Mutational analysis of a minibinder against a Eubacteriales methyltransferase

The target was a methyltransferase from Eubacteriales, possibly a single domain of it.

Target sequence: MEENSYEKLLNINTTGEELWSDKIAHYHPYQATLYQALDILFEEYSIKESDYIVDFGCGKGRLNFYINYFFKANVVGVEMDERYYHDCLCNKENYLKKHKRSSNKIDFKCCFAQDYEINPLENKFYFFNPFSVQIFRKIIDNILNSVYENERKI

Starting binder sequence: QSLEEMLETVREVFESMDDENAEERMEEYQEIITRLYESGRFDIVVLEINGDLHILISPKDESDSQ

Predicted structure:
């Protein structure tokens, strides 16, 4: 399936060209993960409907909508750039106009990735060309702490 | 996947960069992946797709999954 066909299916816009008012965002290097790459990735890695995925650095939310649509899984996208976060919210609104059964399973947070508070149910963590090592280590420490706390219910 | 396969995937991404800092960046990712792997608590997937690095990390199921 071609990139444009996925965008139509999901009723979203994760490219720079379809948002005319995004000329300022076009001056920044923005690259969405190709849908072909997502197809390859999720052929290798199984997602269950009961999964809770965190997409660190979600951009305009492409991976979130992909996972929710094809696997009906729970997904939260974390993005620190308020412009991309706004695009995520617009895309979510349009996605849900077409795919209404998914409304309680997809969400976005605007914060630094290392400041995201991991929910004990969140069990899959995605990274695309991870951040700086300092940030990546902090996120990994947060994940380790979440796993440790869940083990120690007493 | 084995730790050796994950580290080789990282190497492949950074070898294609021909960048003076590529080896240092490669070693940083490899160290973090090794630490996660050696903890024994995670399933880790590391893929190279179109020159980009994709990492998925999921905690292993701890309880009896009976």
């Amino acid at each position: 399936m071609e990139e444009n066909s996925y965008e139509k299916l999901l009723n979203i816009n994760t490219t720079g060209e379809e948002l005319w008012s995004d000329k300022i965002a076009h001056y920044h290097p923005y690259q969405a993960t190709l849908y072909q790459a997502l197809d390859i990735l999720f052929e290798e890695y199984s997602i269950k409907e009961s999964d809770y995925i965190v997409d660190f650095g979600c951009g305009k939310g492409r991976l979130n909508f992909y996972i929710n649509y094809f696997f009906k899984a729970n997904v939260v996208g974390v993005e620190m750039d308020e412009r991309y976060y706004h695009d995520c919210l617009c895309n979510k609104e349009n996605y849900l106009k077409k795919h209404k059964r998914s409304s309680n399973k997809i969400d976005f947070k605007c914060c630094f990735a290392q400041d995201y508070e991991i929910n004990p149910l969140e069990n899959k963590f995605y990274f695309f060309n991870p951040f700086s090592v300092q940030i990546f280590r902090k996120i990994i420490d947060n994940i380790l702490n979440s796993v440790y706390e869940n083990e120690r219910k007493i | 996947q084995s730790l050796e396969e994950m580290l080789e995937t990282v190497r492949e991404v950074f070898e294609s960069m021909d960048d003076e800092n590529a080896e240092e960046r490669m070693e940083e990712y490899q160290e973090i992946i090794t630490r996660l792997y050696e903890s024994g608590r995670f399933d880790i997937v590391v893929l190279e797709i179109n020159g980009d690095l994709h990492i998925l990390i999921s905690p292993k199921d701890e309880s009896d999954s009976q």

All structures and binding effects described here were computed, not measured.

1. Arg35Ala, Ile49Val, His54Ala and Leu56His together made the modelled interaction much weaker, and the starting design remained the parent. In the binder's second strand, Leu56 had rested on target Leu41, Tyr45 and Tyr126; histidine hydrogen-bonded to Tyr45 but left the other two. Ala54 lost the hydrogen bond to target Tyr126, and Ala35, in the second helix, lost the salt bridge to target Asp141. Val49 still touched target Ala37. The cost could not be assigned to any single mutation.

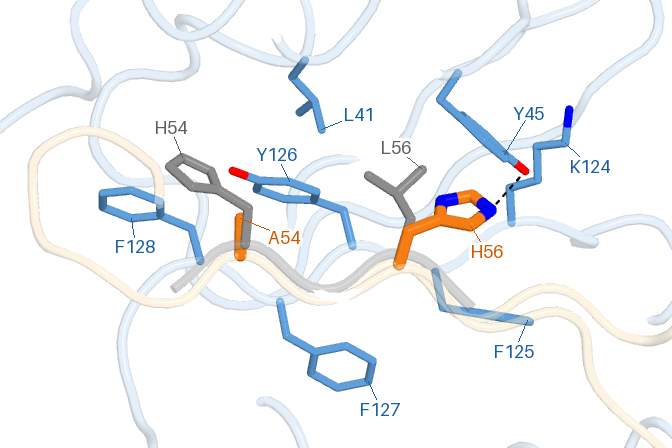
Leu56His and His54Ala near target Leu41, Tyr45, Tyr126 and Phe128, with old side chains gray, new ones orange and target residues blue. These views use one predicted model apiece and draw its polar contacts as dashes; the discussion ignores those that don't recur across predictions.

2. The combination of Ile32Phe, Val45Phe, Ile49Leu and Asp52Glu was predicted to be neutral and was not kept. Phe32, in the second helix, met the same target residues as isoleucine: Phe136, Arg137 and Ile140. In the first strand, Phe45 and Leu49 both extended to target Leu41, while Glu52 gave up the hydrogen bond to target Asn129. Added packing may have offset lost polar contacts.

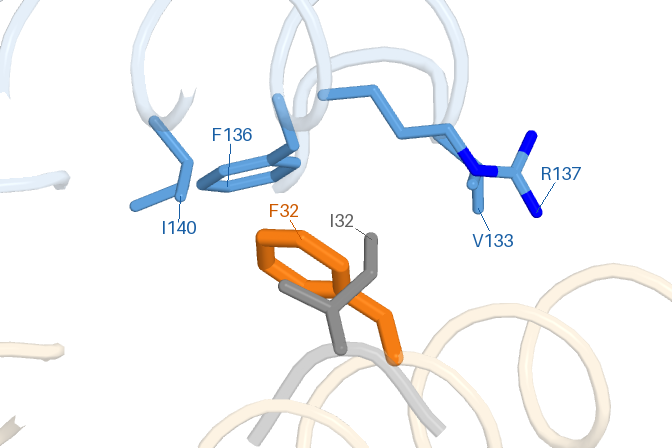
Ile32Phe beside target Phe136, Arg137 and Ile140.

3. A predicted loss followed from Val45Leu, Leu47Arg, Asn50Asp and His54Phe, so the parent stood. Leu47, in the first strand, had lain against target Leu41, which arginine only grazed, plausibly because a charged group suits that nonpolar surface poorly. Phe54 reached Leu41 but could not hydrogen-bond to target Tyr126. Leu45 stayed on target Tyr45, and Asp50 made little contact.

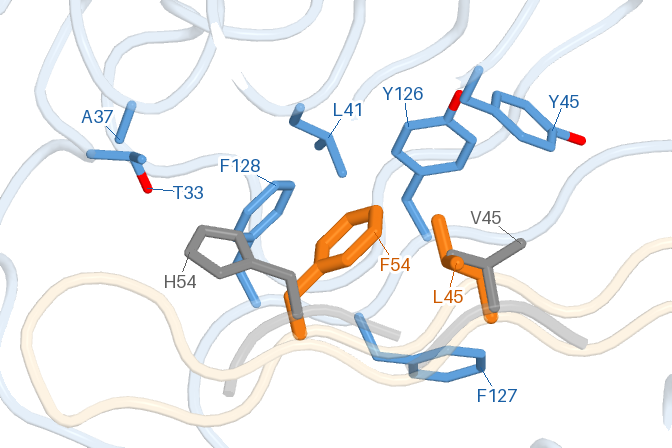
His54Phe and Val45Leu with target Leu41, Tyr45, Tyr126 and Phe128.

4. Phe42Trp, Asn50Trp, Leu53Lys and Leu56Arg were expected to hurt and were discarded. Both tryptophans added contacts, Trp50 from a loop onto the target surface around Ala37, and Lys53 retained the backbone bonds to target Asn129. Arg56 hydrogen-bonded to target Tyr126 and the Tyr45 backbone, but left Leu41 and brought its positive charge near target Lys124. That repulsion and the lost nonpolar packing may have outweighed the additions.

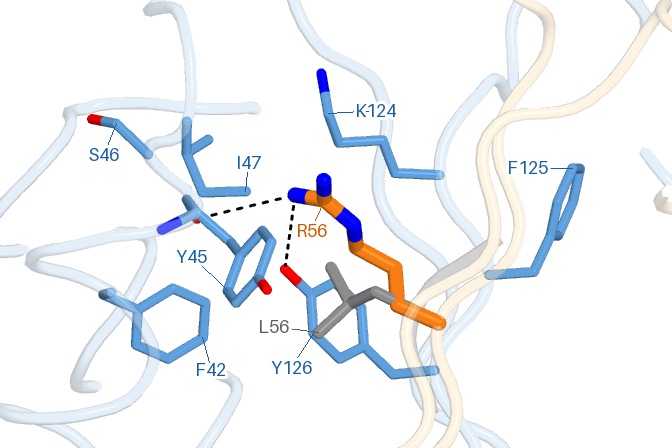
Leu56Arg among target Tyr45, Lys124 and Tyr126.

5. With Ile32Tyr and His54Leu, the modelled interaction was essentially unchanged, and the parent was retained. Tyr32 exchanged target Ile140 for Val133 while staying on Phe136 and Arg137. Leu54 replaced the hydrogen bond to target Tyr126 with packing against Leu41, suggesting that this bond was dispensable.

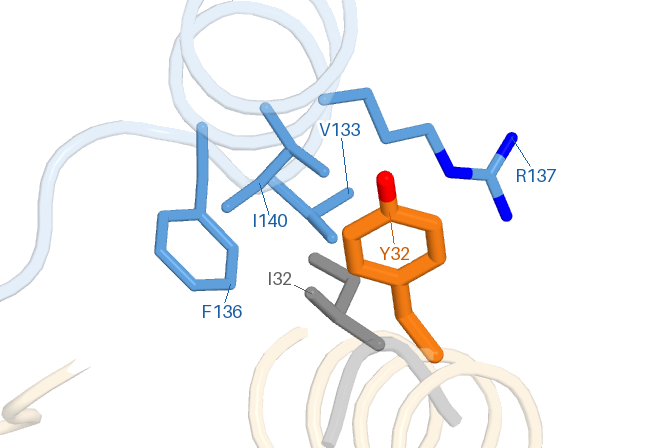
Ile32Tyr beside target Val133, Phe136, Arg137 and Ile140.

6. Leu56Glu with Ser58Leu was predicted to be strongly deleterious and was rejected. No reliable binding arrangement emerged. In the parent, Ser58 had touched target Lys124 and Leu56 had covered target Leu41, Tyr45 and Tyr126. Burying a carboxylate on that largely nonpolar patch was the likelier problem, although the two mutations were not separated.

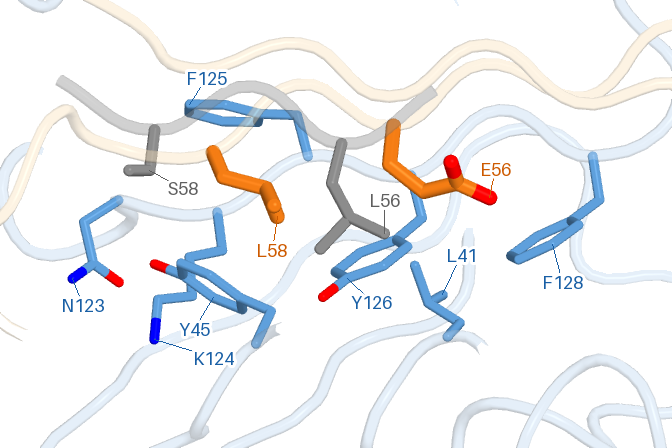
Leu56Glu and Ser58Leu near target Leu41, Tyr45, Lys124 and Tyr126.

7. Neither gain nor loss was predicted for Glu31Lys, Ile32Gln, Leu53Ala and Ile57Val, which were not carried forward. Lys31 lost the salt bridge to target Arg137, Gln32 left target Ile140, and Ala53 lost steady bonding to target Asn129. Val57 no longer reached target Phe127 but preserved the backbone pairing with Phe125. The contacts did not readily explain why these losses were tolerated.

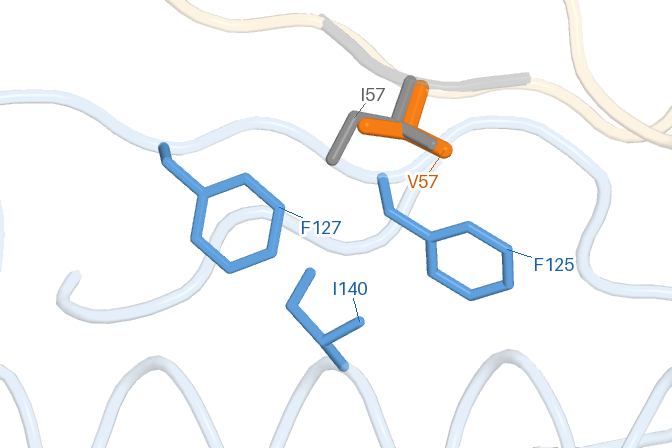
Ile57Val with target Phe125, Phe127 and Ile140.

8. Glu28Arg, Phe42Ile, Ile49Val and Leu56Val left the modelled interaction about level, so the parent stayed. Arg28, in the second helix, approached the like charge of target Arg137. Ile42 lost target Val147, whereas Val49 gained target Ile40. Val56 no longer reached target Leu41 but still sat on Tyr45 and Tyr126, suggesting that a smaller side chain was acceptable there if it remained nonpolar.

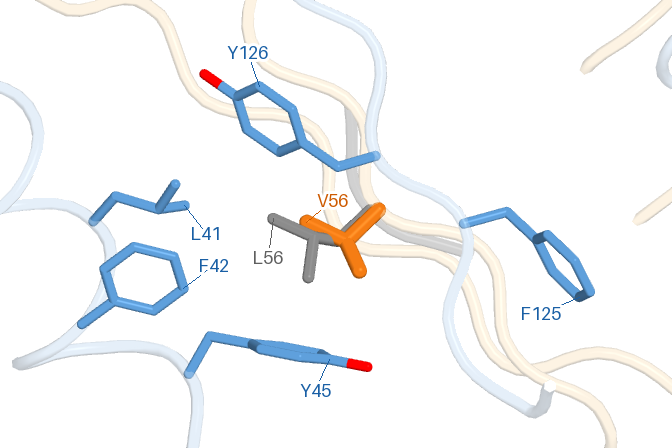
Leu56Val facing target Leu41, Tyr45 and Tyr126.

9. Tyr29His and Ser58Glu produced a predicted gain, and this variant became the parent. His29, in the second helix, still lay against target Pro130 and Phe136, without tyrosine's hydrogen bond to the Pro130 backbone. Glu58 added a hydrogen bond to target Tyr45 and stayed beside Lys124, whose charge should suit an acid. The binder's Phe14 and Leu53 also settled onto target Phe131. Either mutation could have been responsible.

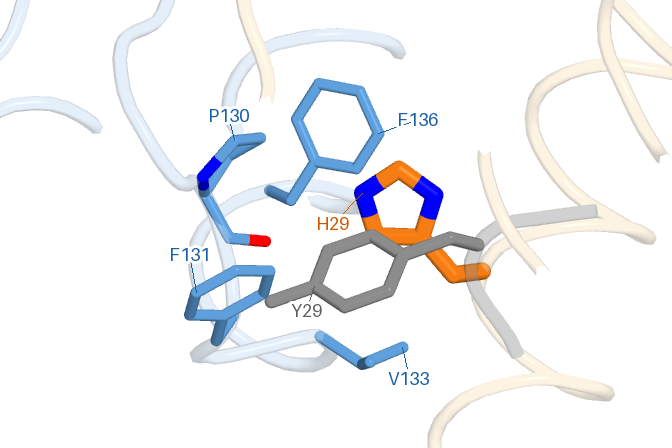
Tyr29His near target Pro130, Phe131 and Phe136.

10. The modelled interaction grew stronger with His29Leu, Asp52Asn, Leu56Phe and Glu62Lys, all of which were carried forward. Phe56 kept leucine's partners and added target Phe42, so the larger ring plausibly filled this aromatic patch more fully. Leu29 retained target Phe136 but not Pro130, and Asn52 preserved the hydrogen bond to target Asn129. Lys62, in a loop, only brushed target Glu151. Elsewhere, the binder's Glu31 formed a salt bridge while Arg35 lost one.

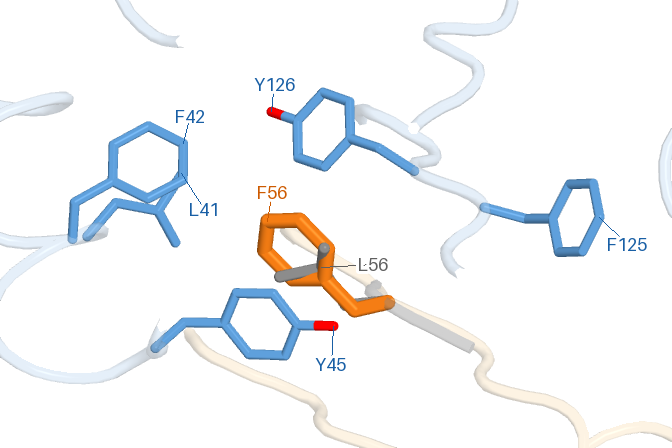
Leu56Phe against target Leu41, Phe42, Tyr45 and Tyr126.

11. Met17Leu and Ile57Lys were expected to hurt severely and were dropped. The complex could not be modelled with confidence. Met17, in the first helix, had touched target Phe131, and Ile57 had packed against target Phe127 and Phe136. Since valine had been tolerated at position 57, a charge among these rings was a more probable cause than the loss of isoleucine itself.

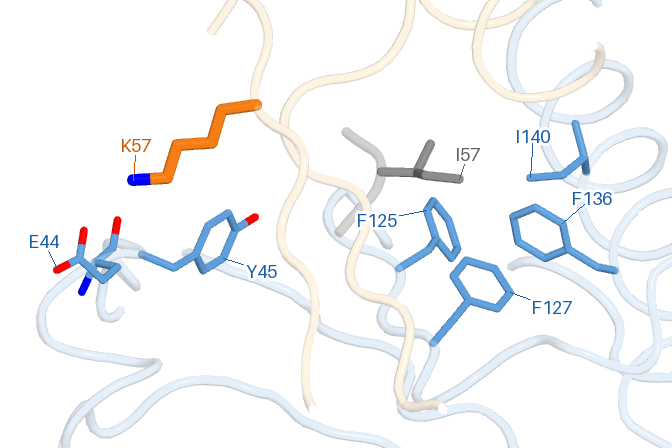
Ile57Lys, with the variant laid onto the parent's pose, near target Phe125, Phe127 and Phe136.

12. Arg25Gln with Leu53Ser was predicted to be deleterious, leaving the parent in place. Gln25, in the second helix, rested on target Val133, which arginine had only skimmed. Ser53 kept the backbone bonds to target Asn129 but lost Phe131, as did the binder's Phe14. Uncovering that ring may have been costly; the earlier tolerance of alanine at position 53 came in a parent that lacked this contact.

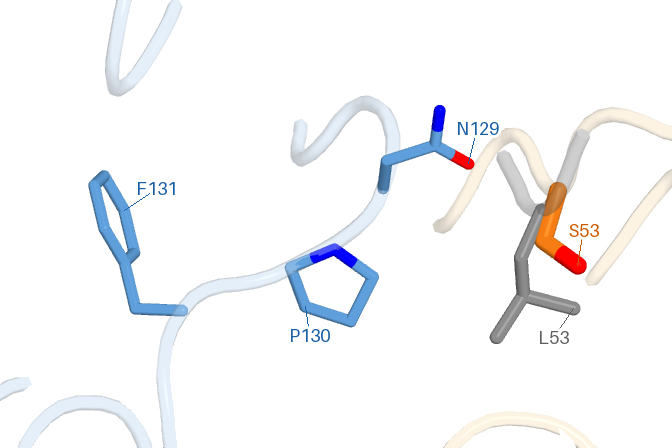
Leu53Ser beside target Asn129, Pro130 and Phe131.

13. A large predicted loss accompanied Glu28Phe, Leu47Glu, Asn50Ser and Phe56Glu, and none was kept. No dependable complex was obtained. Glu28 had touched target Val133, and Asn50 had contributed little. Glu56 again offered a charge to the target's aromatic patch, while Glu47 replaced a leucine lying against target Glu44, where repulsion would be expected.

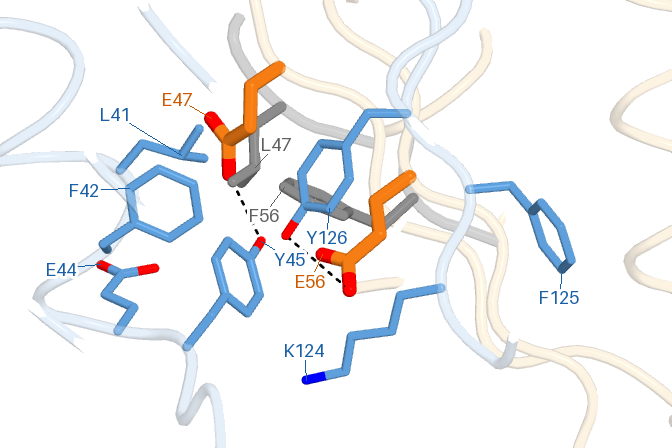
Phe56Glu and Leu47Glu near target Leu41, Phe42, Glu44, Tyr45 and Tyr126.

14. Phe14Leu, Pro59Ala, Asp61Thr and Asp64Glu were predicted to be beneficial and defined the new parent. Pro59, at the end of the second strand, had packed against target Asn123, Phe125 and Val147. Alanine, which has the amide hydrogen that proline lacks, instead formed a backbone hydrogen bond with Asn123, probably extending the strand pairing. In the following loop, Thr61 engaged target Arg152 and Ile154, where aspartate had made no lasting contact. Leu14 stayed on target Phe131, and Glu64 remained free.

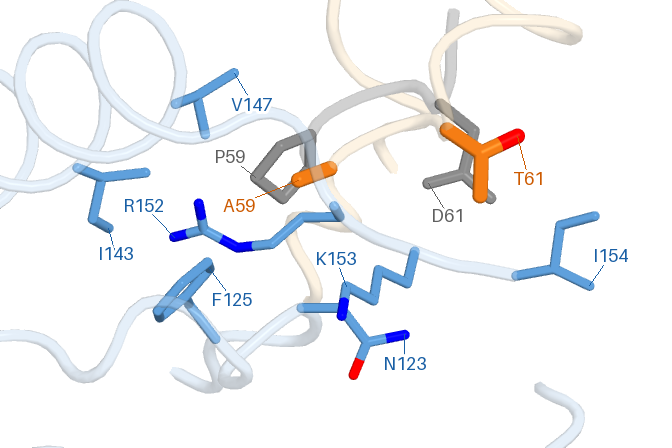
Pro59Ala and Asp61Thr with target Asn123, Phe125, Arg152 and Ile154.

15. Leu14Asn, Asn52Val, Leu53Ile and Thr61Ser made the modelled interaction weaker and were set aside. Asn14 and Ile53 both lost contact with target Phe131, again suggesting that this ring benefited from nonpolar cover. Val52 could not form asparagine's hydrogen bond to target Asn129, and Ser61 kept target Ile154 but not Arg152.

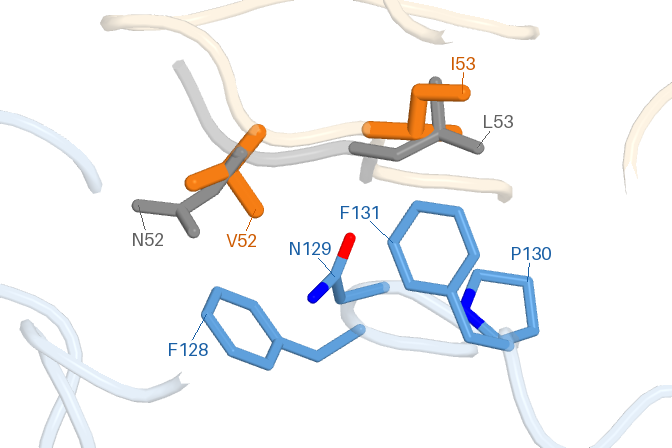
Leu53Ile and Asn52Val along target Phe128, Asn129 and Phe131.

16. Arg35Ile, Ile49Met, Ile55Gln and Ala59Ser were predicted to be highly deleterious, so the parent was unchanged. The binder could not be placed reliably. Arg35 had formed a salt bridge with target Asp141, Ile49 had covered target Ala37, Ile40 and Leu41, and Ala59 had paired with target Asn123. Ile55 had paired with target Phe127 and touched Pro130; a polar side chain in the middle of this strand may have been disruptive, but it was not tested alone.

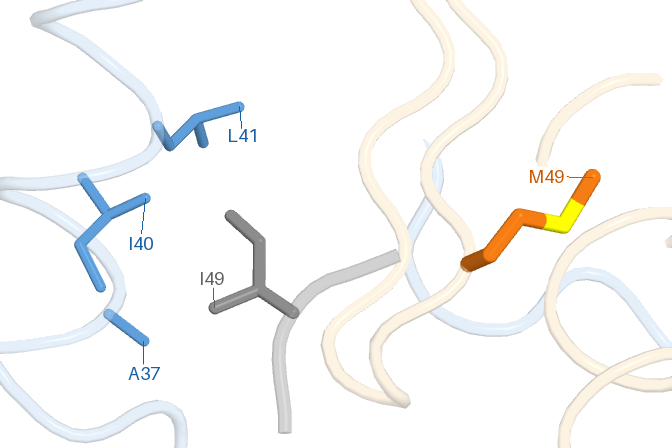
Ile49Met, with the variant laid onto the parent's pose, near target Ala37, Ile40 and Leu41.

17. The modelled interaction became far weaker with Glu31Arg, Leu53Glu, Phe56Tyr and Lys60Glu, which were rejected. The binder shifted on the target. Arg31 lost the salt bridge to target Arg137, Glu53 lost both Asn129 and Phe131, and Glu60, in the loop, approached the like charge of target Asp51. Tyr56 left target Leu41, Phe42 and Tyr45 and hydrogen-bonded to Thr33, although this could have been either a cause or a consequence of the shift.

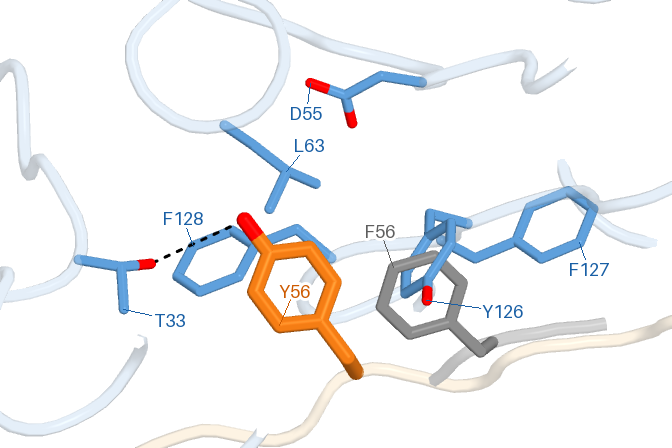
Phe56Tyr, with the old binder laid onto the new pose, near target Thr33, Leu63, Tyr126 and Phe128.

The best design was variant 14, which accumulated the mutations of variants 9, 10 and 14. It was predicted to bind far better than the starting design, with a confidently modelled interface.

Final binder sequence: QSLEEMLETVREVLESMDDENAEERMEELQEIITRLYESGRFDIVVLEINGNLHIFIEAKTKSESQ

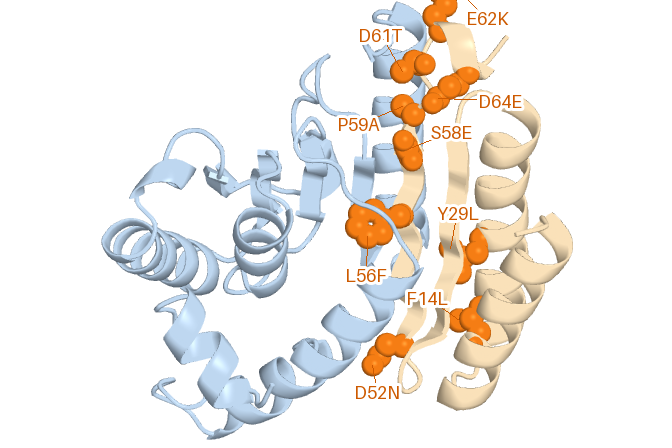
The final complex, with the target pale blue, the binder pale orange and side chains that differ from the start as orange spheres.

The predictions favored a binder whose second strand paired with the target from Asn123 to Asn129, through backbone hydrogen bonds at positions 53, 55, 57 and 59. Alanine at 59 allowed a bond that proline had not made. Along this strand, they favored a hydrophobic residue at 56, with phenylalanine in the best design, nonpolar residues at 55 and 57, and leucine at 53, which covered target Phe131 together with the binder's first helix. Glu58 and Thr61 accompanied predicted gains, though neither was isolated.

Around the strand, the favored design placed nonpolar side chains at 29, 32, 36 and 42 against the target helix from Val133 to Val147, and at 49 against target Ala37, Ile40 and Leu41. Positions 32 and 49 accepted several replacements. The binder's Glu28 and Glu31 complemented target Arg137, and its Arg35 complemented target Asp141, although individual salt bridges could be lost without a net predicted cost.

The predictions disfavored charged or polar groups at 56, charges at 47, 53 and 57, glutamine at 55, and changes that stripped nonpolar cover from target Phe131. Because every variant combined mutations, these preferences remained inferences, best supported where they recurred, as at position 56.